# Tuning a minibinder against a Lon N-terminal domain protein

The target is a bacterial Lon N-terminal domain-containing protein, or possibly one domain of it.

Target sequence: MRRLPLFPLDVVLFPGELLPLHIFEPRYRRMVARCLDTDHRFGLIYHDSDRFGPFLMEEGRVGALAAIERHHGLDDGRSFILVKGMGRFAIHDGLESAEPYYEAVVAEYDDEPGPRKLTARRQASIDLFRAAVSALQRRSSASPDFDADKEVSFRLAAFVQVDPEWRQDLLEMRKEEARLARLDEIFEQVIAGRAPEAEE

The site consists mainly of strands and loops, where hydrophobic side chains lie among charged ones. The binder has 76 residues, forming three helices and a C-terminal loop.

Starting design: SDEERLRLIKDAEALLEILEEVIEGGGANGKQYAKKAYDPVFEVYEKLKAATDDNMDEAIREAKRVFQNIWSFFKN

Backbone model:
Amino acid sequence: MRRLPLFPLDVVLFPGELLPLHIFEPRYRRMVARCLDTDHRFGLIYHDSDRFGPFLMEEGRVGALAAIERHHGLDDGRSFILVKGMGRFAIHDGLESAEPYYEAVVAEYDDEPGPRKLTARRQASIDLFRAAVSALQRRSSASPDFDADKEVSFRLAAFVQVDPEWRQDLLEMRKEEARLARLDEIFEQVIAGRAPEAEE
Amino acid sequence: SDEERLRLIKDAEALLEILEEVIEGGGANGKQYAKKAYDPVFEVYEKLKAATDDNMDEAIREAKRVFQNIWSFFKN
């Protein structure tokens, strides 16, 4: 368990995904400055106050551990940053903090132990992804290589443009097989021509 | 001023480097935002570099406007 600053945003960040951010609010300018002085880490957690009311640090909420990989400060105290998803966390306890931003005690949120061999299952989803990309009018000229001997579900999910609730549900799944099944549903719908938004 | 122009050029260069990295290796969320922001930022960067005494104030004003407006893609 560790103490982690939290940044509520209306986006979901998957492990391995890159996200550019503009840091303009005074409280988050301070949070980023502290991160840069420590370990370059904060928790990015999905929330939309207009839809769900005020952000609450409820036990069990799942977010992404974000690493600041680039930082450029502007002359007025704002900054541009590039973050990368490093893993997941769950809130254990919200903290009373002297800082103007949220802080919590969080735990790592890992997958449950899985079957020893998932290579064929992963390859099936990779093949569906490639078929779905082929079925779309637009194509990336470079489809990335996927290693079916390693976890691939979040890498596949990063190519899918879907609503944040779908992405948050996927982030919360602790079994790769479950995430692959949800992704297969999208890829199959795209192949059949009844897509939700599975585009790159 | 020329100092302000040079500072905005450095800001644009840093932003373009971030956006290029996201376009090259980011996921759908990041890529979508980065692709929308790239051309407007590059355009003002080029105008700032090419600015003369006659158009410097306009180039500065346009760059500030573009930097302000691209953040409509990054909510908090």

Every structure here is modelled, and every outcome is a computed judgement of the interface, not a measurement.

1. Q: Does changing asparagine 76 to glutamine make the binder a weaker or stronger partner for the target? A: Neither, by prediction. This terminal residue leaves the target's Phe24 and Glu25, giving up a hydrogen bond, and settles against its Phe7 and Tyr28. The trade seems even, and the starting design stays.

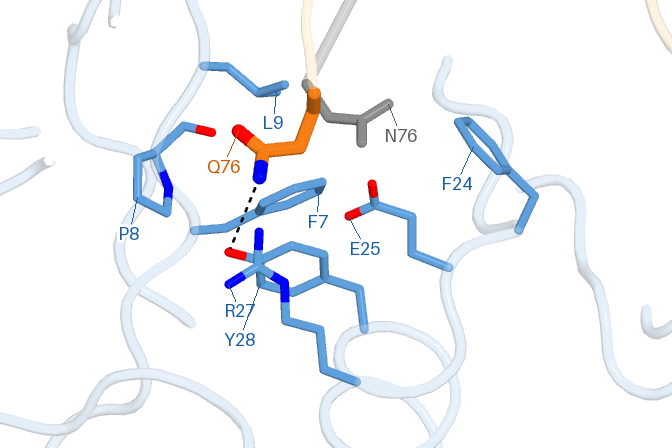
Asparagine 76 to glutamine near target Phe7, Phe24, Glu25 and Tyr28, with the old side chain gray, the new one orange and target residues blue. Here and below, any dashes link polar atoms that lie close in one sampled model; the text counts only contacts that most of the models share.

2. Q: Gain, loss or no difference from phenylalanine 74 to glutamine? A: A predicted gain, which is kept. This loop position moves from target Pro20 to Phe7, Phe24 and Glu25, and hydrogen-bonds to the target's His22 backbone. Binder Phe73 picks up target Leu9 and Val11, while binder Trp71 leaves target His22 and Phe80. The benefit may come from resettling the whole loop.

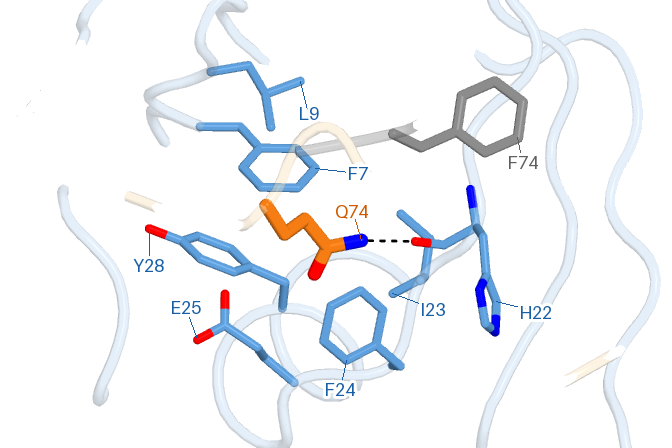
Phenylalanine 74 to glutamine near target Phe7, His22, Phe24 and Glu25, with the old binder overlaid on the new pose.

3. Q: With isoleucine 70 to leucine and tryptophan 71 to proline, would this candidate bind better or worse than the best design so far? A: Better, by prediction, and both changes carry forward. In the loop, Leu70 keeps target Phe80 and adds His22. Pro71 gives up the tryptophan's contacts with target Pro20 and Leu21 and only grazes His22, while binder Phe73 gains a backbone hydrogen bond with target Asp10. Proline may steady the loop, but neither change is tested alone.

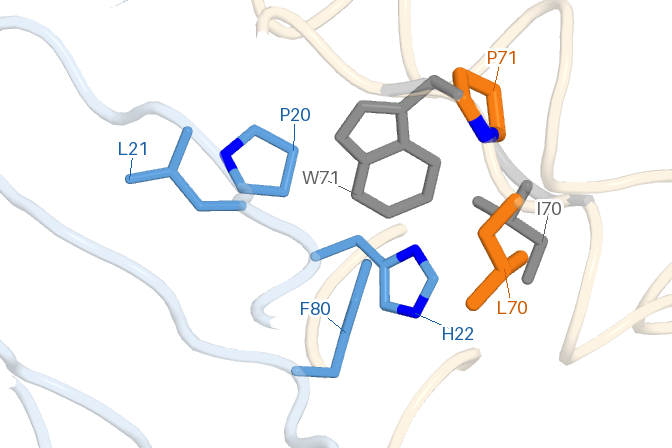
Isoleucine 70 to leucine and tryptophan 71 to proline near target Pro20, Leu21, His22 and Phe80.

4. Q: Is leucine 19 to arginine a help, a hindrance or neither? A: A large predicted hindrance, so it is dropped. Binder Leu19, in the first helix, rests on target Phe80. Arginine finds no stable partner, and binder Ile18 loses target Arg70 and Phe80. A charge probably suits this hydrophobic patch poorly.

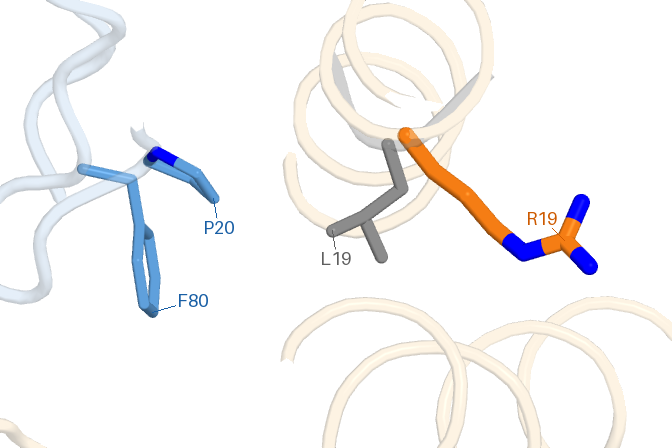
Leucine 19 to arginine near target Pro20 and Phe80.

5. Q: Do aspartate 11 to glutamate and asparagine 29 to leucine hurt or help? A: They hurt predicted binding greatly, and neither is kept. In the first helix, position 11 trades a hydrogen bond to target His72 for a salt bridge with Arg78. In the second, position 29 loses its hydrogen bond to the target's Val12 backbone and gains contact with target Glu17 and Leu19. Short polar side chains may fit better, though the blame cannot be divided.

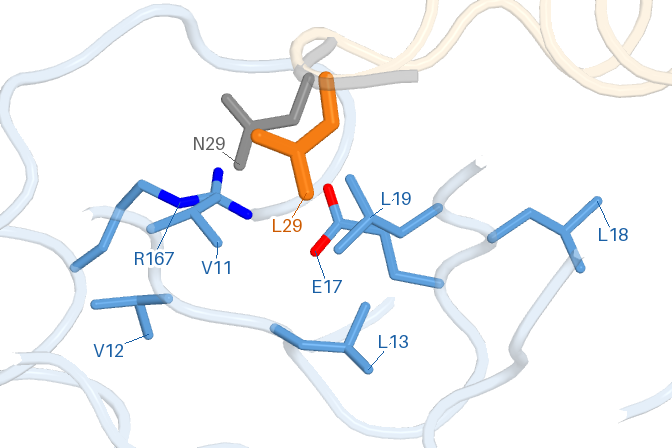
Asparagine 29 to leucine near target Val11, Val12, Glu17 and Leu19.

6. Q: Do alanine 14 to glutamine, serine 72 to aspartate and phenylalanine 73 to isoleucine make a weaker or stronger partner? A: Weaker, as modelled, so all are dropped. Position 14 still touches target His72, but binder Asp72 slips almost clear of target Phe24. Binder Phe73 spans target Leu9, Val11, Leu19 and Leu21, whereas isoleucine reaches only Leu19. That lost packing is a plausible cause.

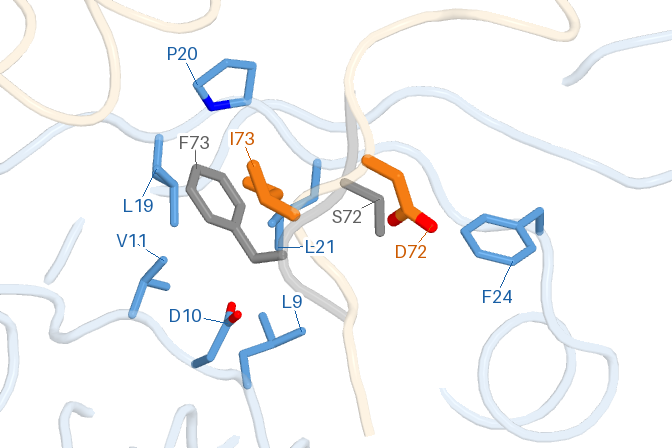
Serine 72 to aspartate and phenylalanine 73 to isoleucine near target Leu9, Val11, Leu19, Leu21 and Phe24.

7. Q: Gain or loss from leucine 70 to serine with lysine 75 to serine? A: No predicted difference, and the pair is set aside. Ser70 still touches target His22 and Phe80. Position 75 exchanges salt bridges with target Asp10, Asp48 and Asp50 for a hydrogen bond to Glu25, which suggests those bridges are replaceable.

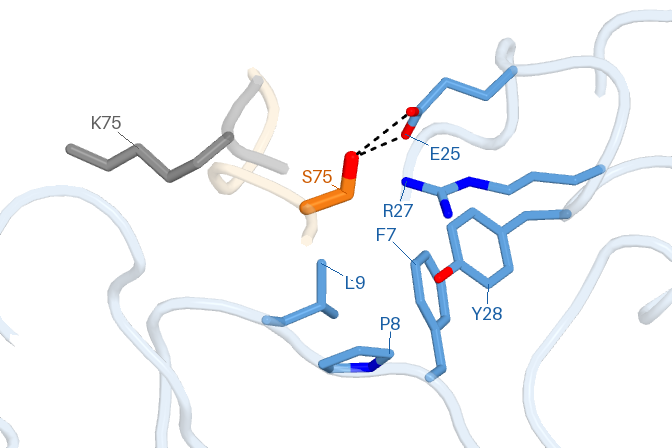
Lysine 75 to serine near target Phe7, Glu25 and Tyr28, with the old binder overlaid on the new pose.

8. Q: With arginine 7 to lysine, would this candidate hold the target more or less tightly than the best design so far? A: About the same, by prediction, so arginine stays. Either side chain forms a salt bridge from the first helix to target Asp75, so a positive charge seems sufficient.

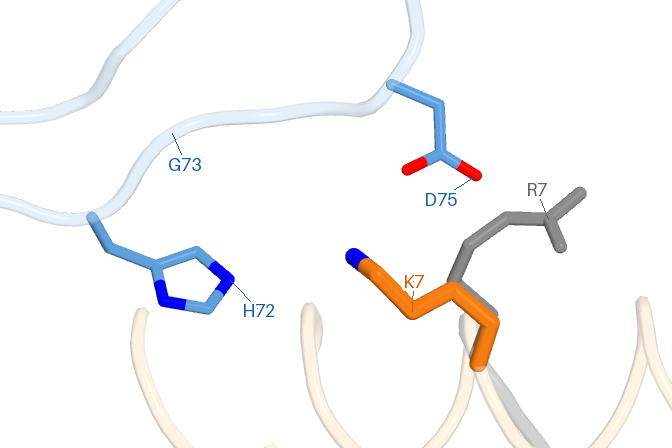
Arginine 7 to lysine near target His72, Gly73 and Asp75.

9. Q: What is your verdict on leucine 70 to lysine with phenylalanine 73 to isoleucine: help, hindrance or neither? A: A predicted hindrance, and both are discarded. Position 70 leaves target His22 and Phe80 for Phe24, and Ile73 again touches only target Leu19. Suspicion of the isoleucine grows, although the lysine may contribute.

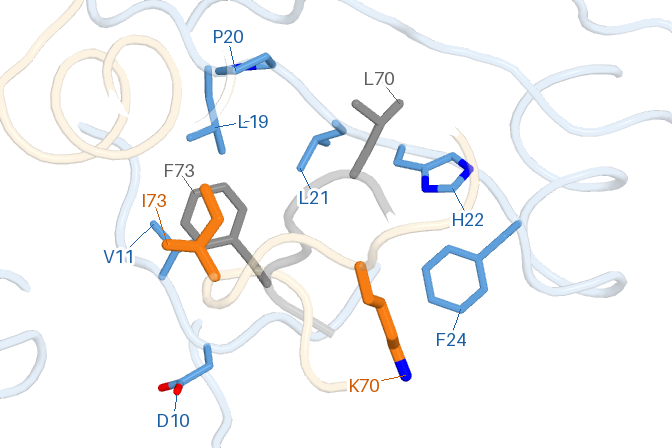
Leucine 70 to lysine and phenylalanine 73 to isoleucine near target Val11, Leu19, His22 and Phe24.

10. Q: Do alanine 28 to isoleucine and phenylalanine 67 to isoleucine hurt or help? A: Neither, as computed, and they are not kept. Position 28, in the second helix, still hydrogen-bonds to target Ala158, and position 67, in the third, to target Arg78. Both bonds use the binder's backbone, which may explain the tolerance.

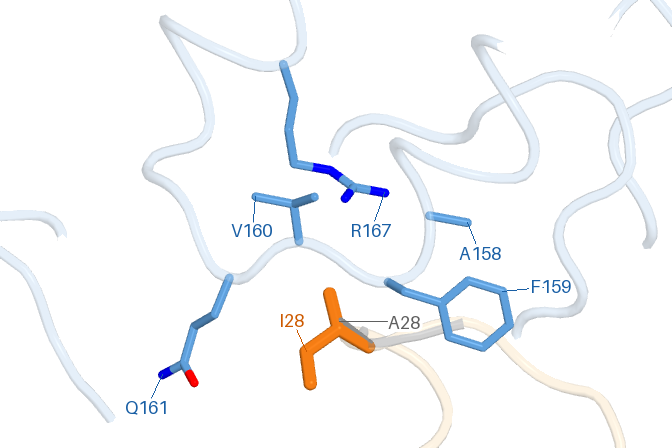
Alanine 28 to isoleucine near target Ala158, Phe159 and Gln161.

11. Q: Does asparagine 76 to histidine give a weaker or stronger partner? A: Apparently neither, in the prediction, so asparagine remains. By now Asn76 only brushes target Ser49, and histidine makes no lasting contact, so little seems at stake.

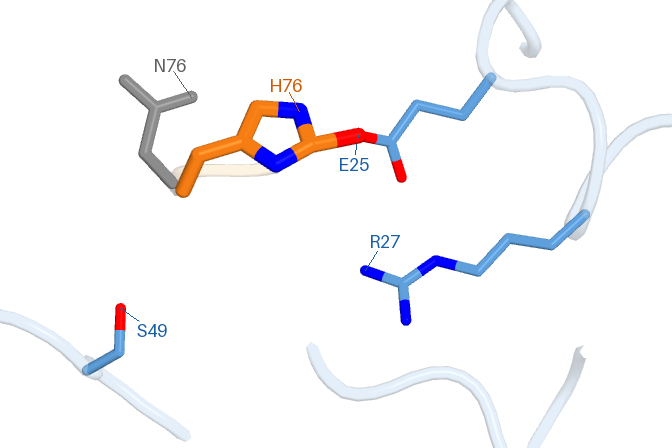
Asparagine 76 to histidine near target Glu25, Arg27 and Ser49.

12. Q: Gain or loss from leucine 15 to isoleucine, glutamate 21 to isoleucine and glutamine 74 to leucine? A: A predicted gain, and all carry forward. In the first helix, Ile15 keeps target Phe80. Ile21 keeps target Leu82 and loses a salt bridge with Arg70, but no longer places a negative charge near the target's Glu69. Binder Leu74 gives up target Phe7 and a hydrogen bond to Glu25 while adding Tyr28. Less repulsion and more hydrophobic packing could both matter; no change is isolated.

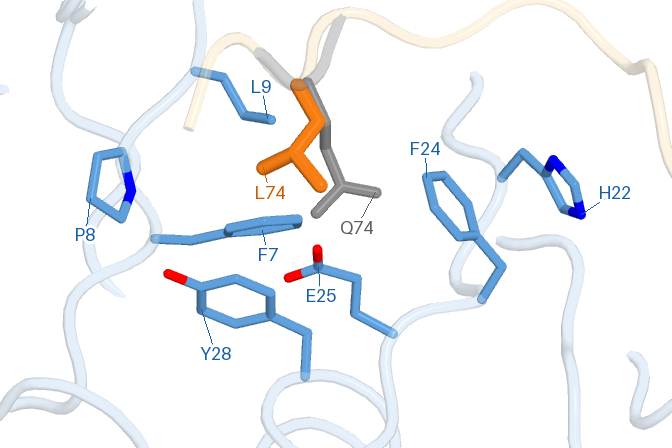
Glutamine 74 to leucine near target Leu9, Phe24, Glu25 and Tyr28.

13. Q: Would tyrosine 33 to tryptophan with phenylalanine 67 to tyrosine bind better or worse than the best design so far? A: Worse, by prediction, so both are dropped. Position 33, in the second helix, still lies on target Pro20 and Phe80, and position 67 keeps its bond to target Arg78. These contacts do not explain the result, though elsewhere binder Ile18 loses target Ile81 and binder Lys75 loses its bonds to target Ser49.

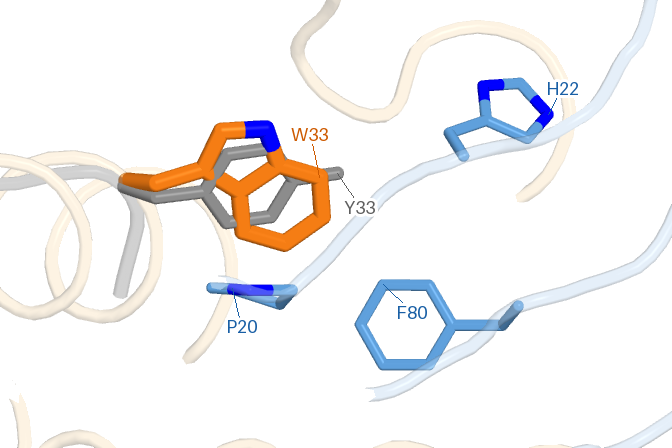
Tyrosine 33 to tryptophan near target Pro20, His22 and Phe80.

14. Q: Is phenylalanine 73 to leucine a help, a hindrance or neither? A: A predicted hindrance, so phenylalanine stays. Leucine retains target Leu19 but loses Leu9, Val11, Leu21 and the backbone bond with Asp10. This change stands alone and echoes both isoleucine candidates, suggesting that the broad ring fills a space smaller side chains cannot.

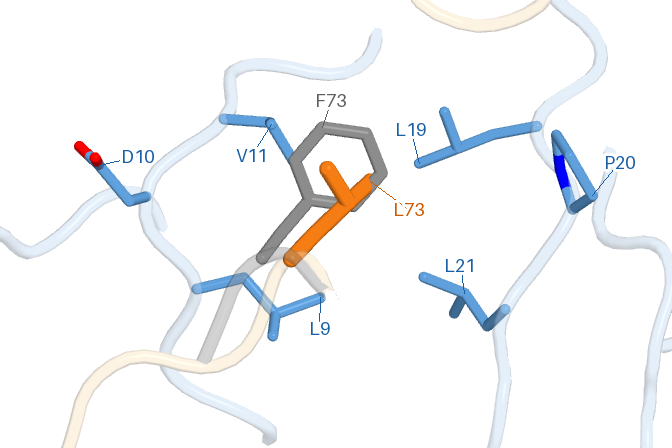
Phenylalanine 73 to leucine near target Leu9, Asp10, Val11, Leu19 and Leu21.

15. Q: Does glycine 25 to serine hurt or help? A: Neither, as modelled, and glycine remains. At this end of the first helix, both residues merely skim target Leu18, so a small side chain probably has room but little to do.

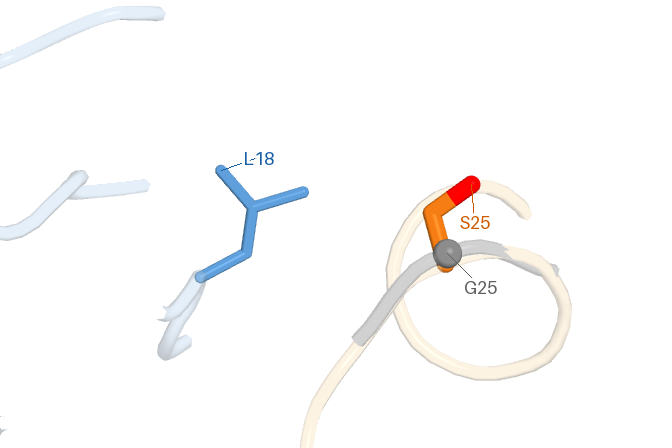
Glycine 25 to serine near target Leu18.

16. Q: Do alanine 28 to serine, serine 72 to phenylalanine and lysine 75 to glutamine make a weaker or stronger partner? A: Neither, by prediction, and none is kept. Ser28 adds hydrogen bonds to the target backbone at Ala158 and Val160, and position 72 stays on target Phe24. Position 75 moves from target Asp10, Asp48 and Ser49 to the patch around Phe24 and Tyr28, while binder Phe73 loses target Asp10. Gains and losses may cancel.

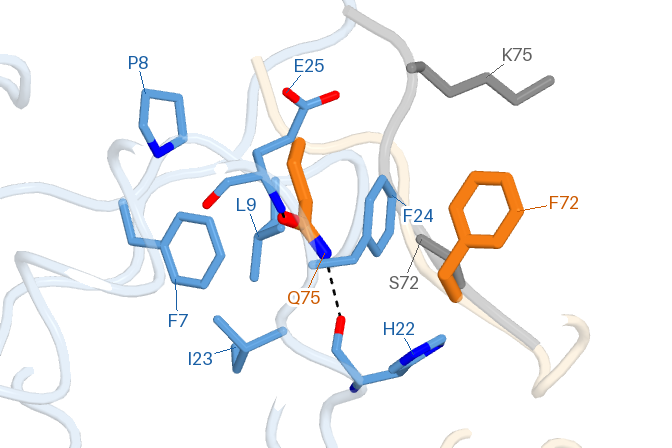
Serine 72 to phenylalanine and lysine 75 to glutamine near target Phe7, His22, Phe24 and Glu25, with the old binder overlaid on the new pose.

The best design overall is candidate 12, predicted to bind far better than the start, with a confidently modelled interface. It carries Ile15, Ile21, Leu70, Pro71 and Leu74 as its new residues.

Final design: SDEERLRLIKDAEAILEILEIVIEGGGANGKQYAKKAYDPVFEVYEKLKAATDDNMDEAIREAKRVFQNLPSFLKN

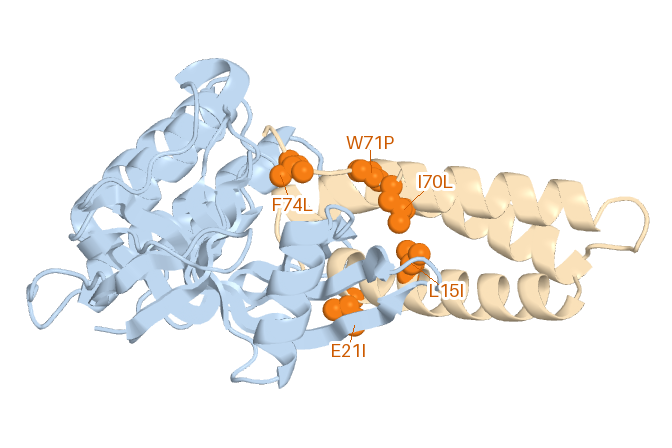
The final complex, with the target pale blue, the binder pale orange and side chains that differ from the start as orange spheres.

What, then, does this target want? The predictions favor hydrophobic cover over two patches. Binder Ile15, Ile18, Leu19, Ile21, Val22 and Tyr33 cover the surface formed by target Pro20, Phe80 and Leu82. In the binder's loop, the Phe73 ring spans target Leu9, Val11, Leu19 and Leu21, with binder Leu74 beside it on target Phe24 and Tyr28. Binder Leu70 and Pro71 are favored as a pair.

Around these patches, the predictions favor keeping binder Asp11 and Asn29, and accept arginine or lysine at position 7. They tolerate the changes tried at binder positions 25, 28, 75 and 76. They disfavor arginine at 19, a smaller aliphatic side chain at 73, glutamate at 11 combined with leucine at 29, and tryptophan at 33 combined with tyrosine at 67.